Researcher: The surface our binder covers is a stretch of beta sheet, with neighbouring loop and helix residues, on a bacterial limonene-1,2-epoxide hydrolase. The binder is a two-helix minibinder of 67 residues.

The target sequence is: MSVQEQIVYEVLEMWTRGQEETIQTWRDHCLPDFIWWNSGRGAVIGLEASIKKIEGMHEHLHFSYLKVPVKNFVSVGNVVIVERIDELYLEDGSLLQAVPVVGVVEFEGEKIKEWRDYCDDWVLKRQLQQKQ

The starting binder is: SMTEEQLEALEALQAALTRTKKRFVESAKEAQETGDEAALEDAQEIAEELDELKEMIENVLDAADNS

Predicted complex (target, then binder):
Amino acid sequence: MSVQEQIVYEVLEMWTRGQEETIQTWRDHCLPDFIWWNSGRGAVIGLEASIKKIEGMHEHLHFSYLKVPVKNFVSVGNVVIVERIDELYLEDGSLLQAVPVVGVVEFEGEKIKEWRDYCDDWVLKRQLQQKQ
Amino acid sequence: SMTEEQLEALEALQAALTRTKKRFVESAKEAQETGDEAALEDAQEIAEELDELKEMIENVLDAADNS
């Protein structure tokens, strides 16, 4: 497993642990001008802007924790392509939603330049609207 | 060169990209039916990007056959 692949696994693992751990891995591994792109939502430009977006996420989505089973991955040049499922759990351990995601992570050396997630997240948005 | 395990992962990822593309093609059809032009354009662009990713993987597979 390459260093770039190890970094992707570490970032995804820290997502499962919580907000503070996630933010720390992004600070450790992302460029200051990091771009966080999500299909249907567009780009967040800059590491600090991306961190601010994470800091609001648990409140807006009303989930307690994530599990992120990785299904497959491959490296092509400085790009890691990862297939995973983002599993959102409520505090009682019930599954709120499982979101299949293909992530495309572009590196500059050992730093992440851009993280692009391809998923159809409109189902999650509909669930949140129904629970208002 | 590339191991059997690596080839299987590339092929599985190709299949995953195909499934992901299908979801966005379906989203484009729904956007078209509801008249949401911005959503239609976004879903079509994403489907095209997924085709480019599939081509990237195909090129890696082709290089492995020729190495």
């Amino acid at each position: 497993m390459s260093v770039q692949e190890q970094i992707v696994y570490e970032v995804l693992e820290m997502w499962t642990r919580g907000q503070e751990e996630t933010i720390q891995t992004w600070r450790d591994h992302c460029l200051p001008d990091f771009i966080w792109w999500n299909s249907g939502r567009g780009a967040v430009i800059g590491l600090e802007a991306s961190i601010k977006k994470i800091e609001g996420m648990h409140e807006h989505l009303h989930f307690s924790y994530l599990k992120v089973p990785v299904k497959n991955f491959v490296s092509v040049g400085n790009v890691v392509i990862v297939e995973r499922i983002d599993e959102l759990y409520l505090e009682d351990g019930s599954l709120l939603q499982a979101v299949p995601v293909v992530g495309v992570v572009e590196f500059e050396g050992e730093k992440i330049k851009e993280w692009r997630d391809y998923c159809d997240d409109w189902v999650l948005k509909r669930q949140l609207q129904q629970k208002q | 060169s590339m191991t059997e395990e690596q080839l299987e992962a590339l092929e599985a990822l190709q299949a995953a990209l195909t499934r992901t593309k299908k979801r966005f093609v379906e989203s484009a059809k729904e956007a078209q039916e509801t008249g949401d032009e911005a959503a239609l354009e976004d879903a079509q662009e994403i489907a095209e990007e997924l085709d480019e990713l599939k081509e990237m993987i195909e090129n890696v597979l082709d290089a492995a056959d020729n190495s």

Modeller: That surface runs from a hydrophobic patch around V74, V76 and I81, past Y118, to D120 and W122. Every structure and effect on binding we discuss is computed by a predictive model, not measured. Each variant is compared with the reference, the best design so far.

Researcher: What does M to Y at position 2 do?

Modeller: It is predicted to strengthen binding greatly. The methionine, in the binder's opening loop, has no steady contact, whereas tyrosine lies against target V74 and hydrogen-bonds to the backbone of S75. It probably anchors a loose end. Binder R23 also gains a salt bridge to target D120. This variant becomes the reference.

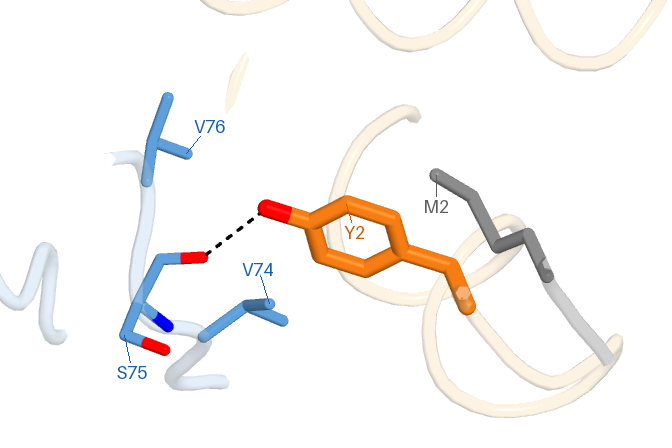
M to Y at position 2, with the old side chain gray, the new one orange, and target V74, S75 and V76 blue. In every panel, a dashed line is a polar contact in that particular model; some don't hold up in repeat predictions, and the text doesn't count them.

Researcher: And A to R at position 16, with I to M at position 46?

Modeller: The pair is predicted to weaken binding sharply. In helix 1, alanine rests on target E83, while arginine forms salt bridges with E83 and D120 and touches V102. In helix 2, methionine keeps isoleucine's partners, target W37, S39 and Y118. However, the binder shifts: its L13 leaves target F73 and V74, and its R19 loses a salt bridge to E83. The new bridges may not repay that disruption.

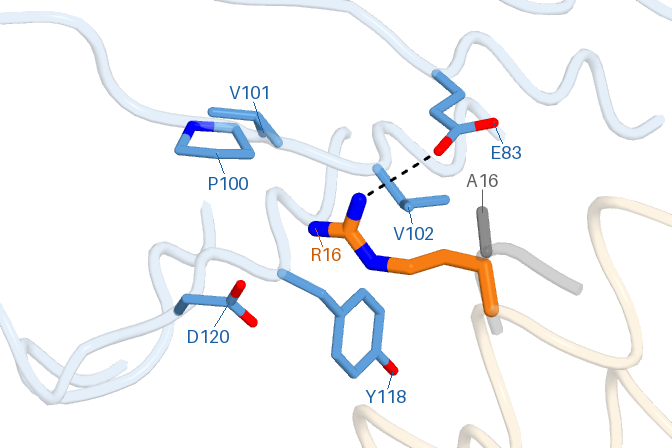
A to R at position 16, with target E83, V102 and D120.

Researcher: What about A to Q at position 9?

Modeller: Predicted binding is essentially unchanged. This helix 1 alanine touches target N72, and the longer glutamine also reaches V74, with no evident benefit. The reference stays.

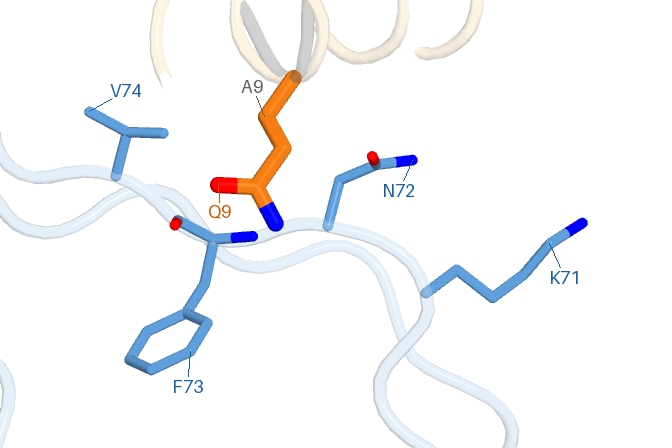
A to Q at position 9, beside target N72, F73 and V74.

Researcher: L to N at position 13, with E to Q at position 55?

Modeller: This variant is predicted to weaken binding greatly. Binder L13 nestles among target N72, F73, V74, I81 and E83. Asparagine keeps I81 and hydrogen-bonds to N72 and the E83 backbone, but gives up F73 and V74. Position 55, in helix 2, has no steady contact either way, so lost hydrophobic packing at 13 is the likelier cause, though it isn't isolated.

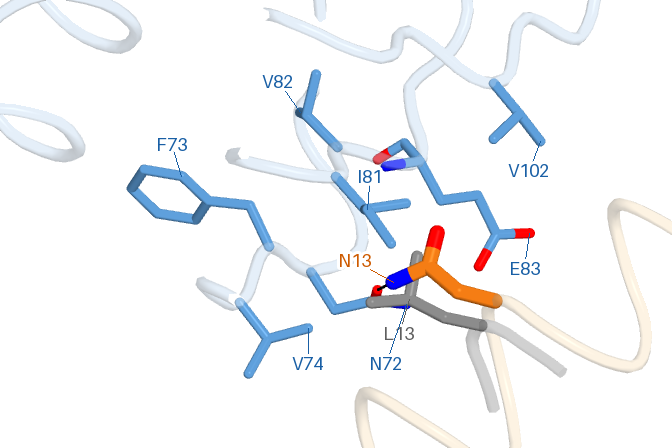
L to N at position 13, among target N72, F73, V74, I81 and E83.

Researcher: How about A to I at position 16, with M to Q at position 56?

Modeller: Together they are predicted to weaken binding severely. In the reference, the alanine touches target E83 and the helix 2 methionine touches V76. The variant cannot be placed reliably on the target, so its contacts offer no explanation.

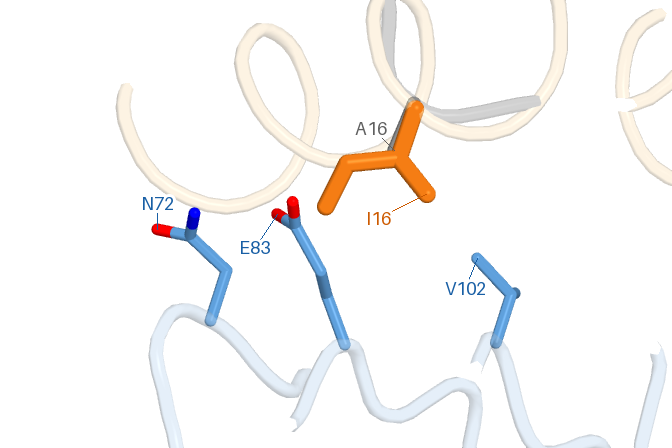
A to I at position 16, overlaid on the reference pose, with target N72, E83 and V102.

Researcher: What happens with E to K at position 49?

Modeller: That swap is predicted to weaken binding greatly. The helix 2 glutamate forms a salt bridge with target R116 and a hydrogen bond with Y118. Lysine loses both and only grazes Y118. A positive charge probably suits the neighbourhood of that arginine poorly.

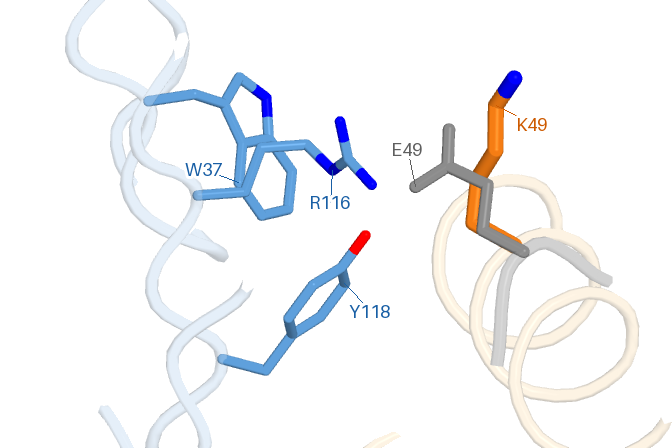
E to K at position 49, with target W37, R116 and Y118.

Researcher: L to V at position 10, together with L to E at position 50?

Modeller: They are predicted to weaken binding by a wide margin. Binder L10, in helix 1, covers target V74, and L50, in helix 2, covers target Y118. Shortening one and charging the other could spoil that packing, but no dependable pose emerges, and neither swap can be singled out.

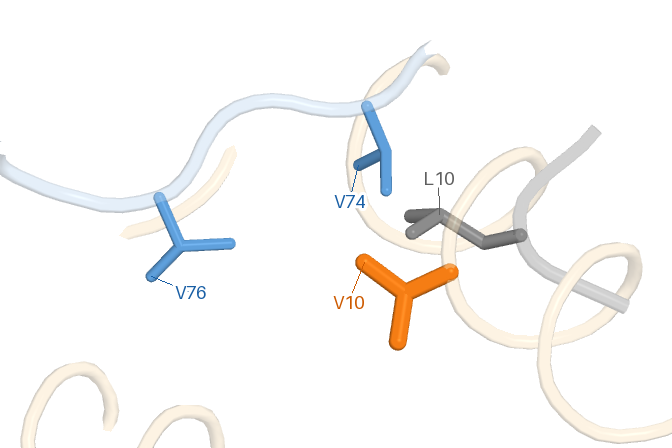
L to V at position 10, with target V74 and V76.

Researcher: And L to Y at position 50?

Modeller: It is predicted to weaken binding greatly. Again the binder's placement is uncertain. My inference is that leucine fits against target Y118 in a way that a bulkier ring with a polar tip cannot.

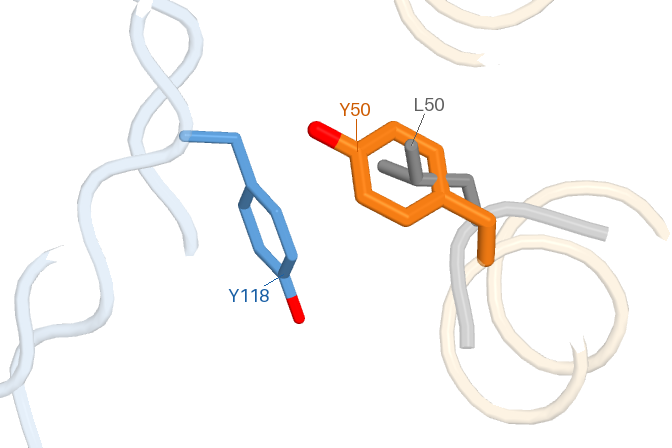
L to Y at position 50, overlaid on the reference pose, with target Y118.

Researcher: What about A to Q at position 9, with A to K at position 43?

Modeller: This pair is predicted to strengthen binding, and both swaps enter the reference. Position 9 trades target N72 for V74. In helix 2, A43 has no steady contact, but lysine forms salt bridges with target D120 and D121 and leans on W122. Binder S27 gains contacts with D120 and W122, while binder R23 loses its bridge to D120. Since the glutamine alone makes little difference, the gain probably comes from lysine complementing this acidic patch.

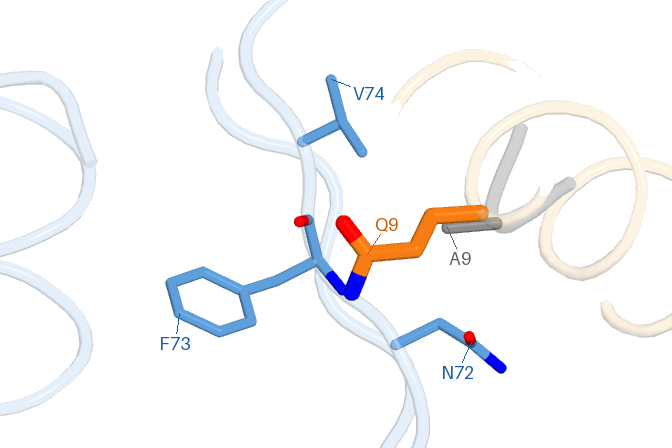
A to Q at position 9, with target N72, F73 and V74.

Researcher: K to N at position 43, with E to S at position 49?

Modeller: These swaps are predicted to weaken binding. Asparagine loses lysine's hold on target D120, D121 and W122. Serine still hydrogen-bonds to target Y118 but has no bridge to R116. Both remove charge pairing, so either could contribute.

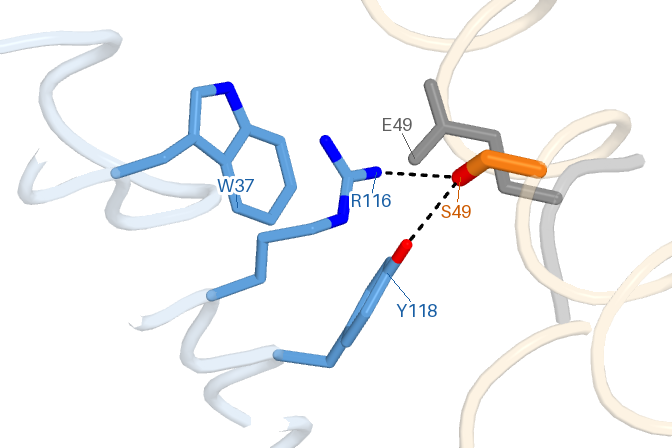
E to S at position 49, with target W37, R116 and Y118.

Researcher: How does A to I at position 16 fare with S to Y at position 27?

Modeller: The combination is predicted to weaken binding. Isoleucine touches target E83, as alanine does. Further along helix 1, tyrosine keeps serine's hydrogen bond to target D120 but loses W122. Binder L13 also loses target F73, V82 and E83, so added bulk may unsettle the helix's seating, though I can't say through which swap.

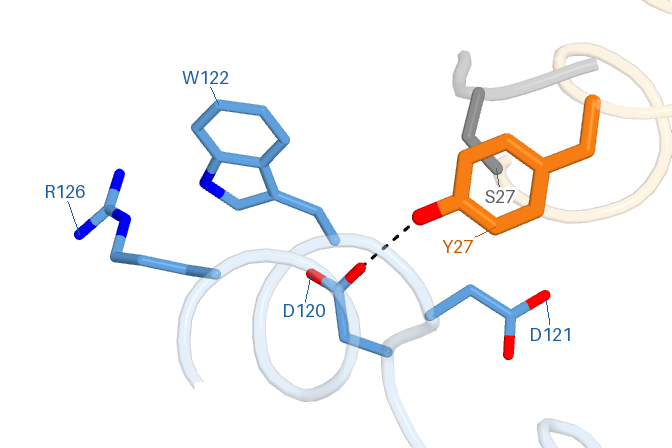
S to Y at position 27, with target D120, D121, W122 and R126.

Researcher: And L to A at position 17, with R to S at position 23?

Modeller: They are predicted to strengthen binding, making this the new reference. Alanine only brushes target V102, where leucine sits firmly. Arginine rests on target P100, whereas serine hydrogen-bonds to D120. Binder T20 and E49 gain packing against target Y118, and binder L53 moves from Y118 to I81. Smaller side chains on helix 1 may let the binder settle better, but the credit can't be divided.

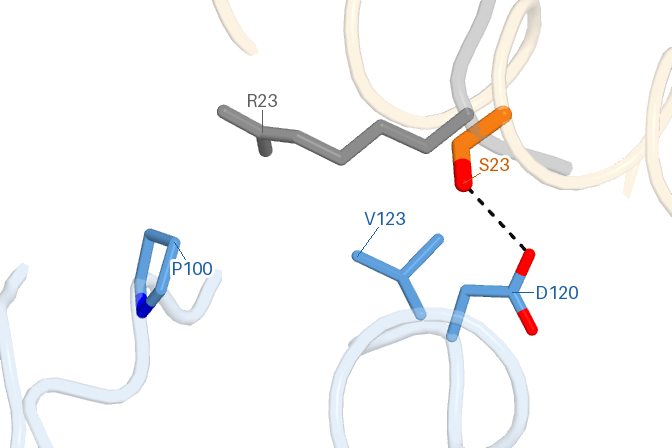
R to S at position 23, with target P100, D120 and V123.

Researcher: A to L at position 31, with E to D at position 49?

Modeller: This variant is predicted to weaken binding. Position 31, in helix 1, touches target W122 either way, although binder A39 and K43 lose their contacts with that ring. Aspartate keeps the bridge to target R116 and still touches Y118, but no longer hydrogen-bonds to it. Its shorter reach, or crowding by the leucine, could be responsible.

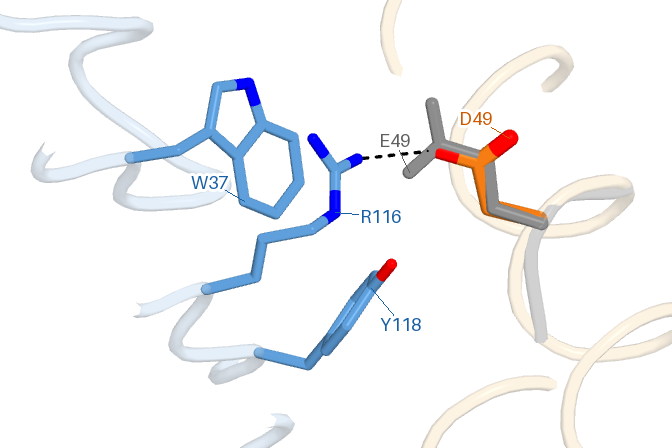
E to D at position 49, with target W37, R116 and Y118.

Researcher: What does Y to V at position 2 do?

Modeller: Valine is predicted to weaken binding. It makes no lasting contact, so tyrosine's packing against target V74 and its hydrogen bond to the S75 backbone disappear. Binder Q9 also loses V74. As neither methionine nor valine engages here, hydrophobicity alone seems insufficient.

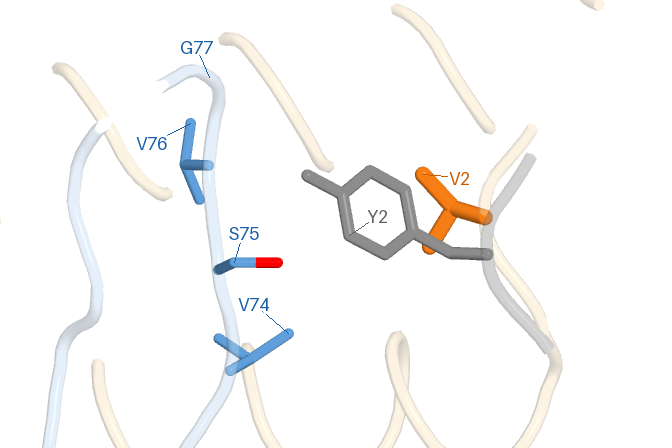
Y to V at position 2, with target V74, S75, V76 and G77.

Researcher: L to N at position 50, with I to M at position 57?

Modeller: The two are predicted to weaken binding sharply. Asparagine hardly reaches target Y118, leucine's partner, while methionine, later in helix 2, keeps isoleucine's contact with target I81. Elsewhere, binder Y2 loses its anchor, and binder D42 comes near the like-charged target D120, although new salt bridges form to target K125 and R126. The result fits a need for leucine at 50, without clearing the methionine.

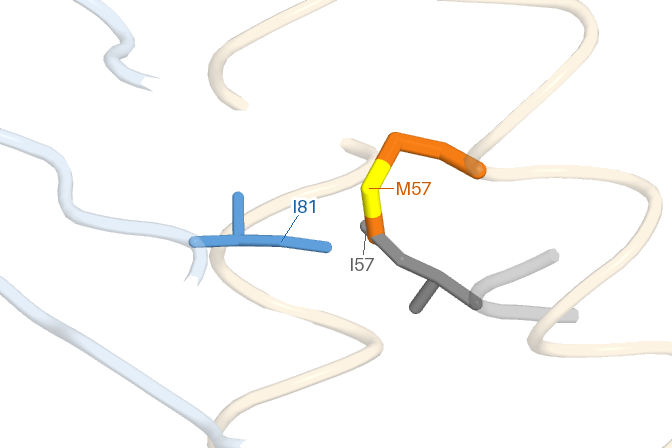
I to M at position 57, with target I81.

Researcher: What about M to Q at position 56, with N to D at position 59?

Modeller: Binding is predicted to stay about the same, so the reference is kept. Glutamine loses methionine's contact with target V76, and position 59, also in helix 2, has no steady partner before or after. The methionine's contact appears dispensable in this reference.

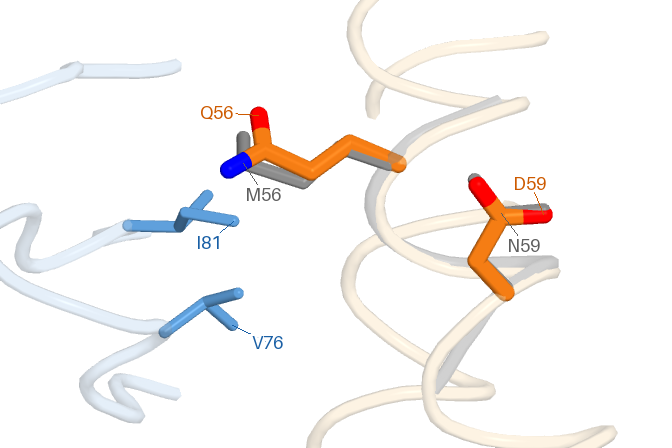
M to Q at position 56 and N to D at position 59, with target V76 and I81.

Researcher: And L to F at position 13, with L to Y at position 53?

Modeller: These swaps are predicted to weaken binding. Phenylalanine keeps target I81 and V82 and adds V102, but loses N72, F73, V74 and E83. In helix 2, tyrosine keeps target V104 and trades I81 for packing and a hydrogen bond with Y118. The rings may fit this sheet less well than leucines, though their effects aren't separated.

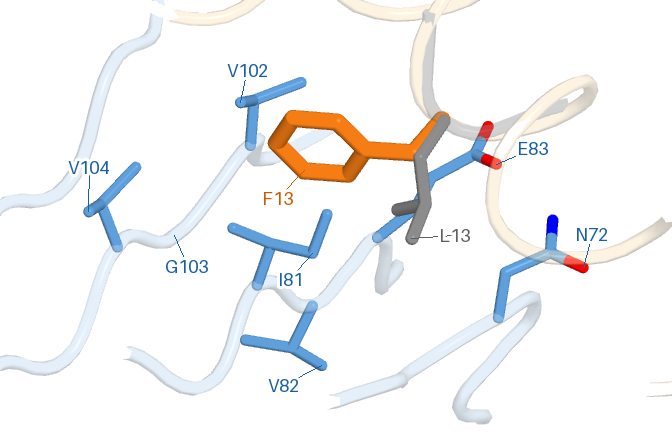
L to F at position 13, with target N72, I81, V82, E83 and V102.

Researcher: Which design is best overall?

Modeller: The one carrying M to Y at position 2, A to Q at position 9, L to A at position 17, R to S at position 23 and A to K at position 43. Together these are predicted to strengthen binding greatly over the start, with a confidently modelled interface.

Its sequence is: SYTEEQLEQLEALQAAATRTKKSFVESAKEAQETGDEAALEDKQEIAEELDELKEMIENVLDAADNS

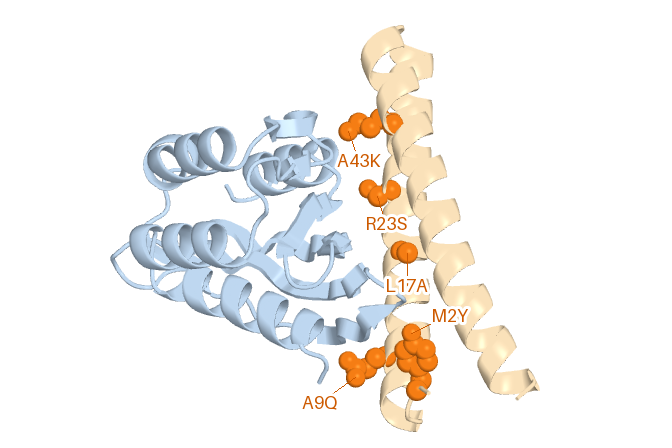
The whole final complex, with the target pale blue, the binder pale orange, and side chains that differ from the start as orange spheres.

Researcher: So what does this target want from a binder?

Modeller: The predictions favor aliphatic side chains across the sheet, especially leucine at 13, among target F73, V74 and I81, and leucine at 50, against target Y118. Binder L10, I46, L53 and I57 extend that face, and tyrosine at 2 anchors its end to target V74 and S75.

Around this core, they favor matched charges: glutamate at 49 for target R116 and Y118, and lysine at 43 for target D120 and D121. Small residues seem to suit the middle of helix 1, with alanines at 16 and 17 and serines at 23 and 27 that hydrogen-bond to target D120, though that evidence comes from paired swaps.

They argue most directly against lysine at 49, tyrosine at 50 and giving up the tyrosine at 2. Less directly, they discourage polar residues at 13 and 50, and extra bulk at 13, 16, 27 or 53, where new contacts can come at the expense of existing packing.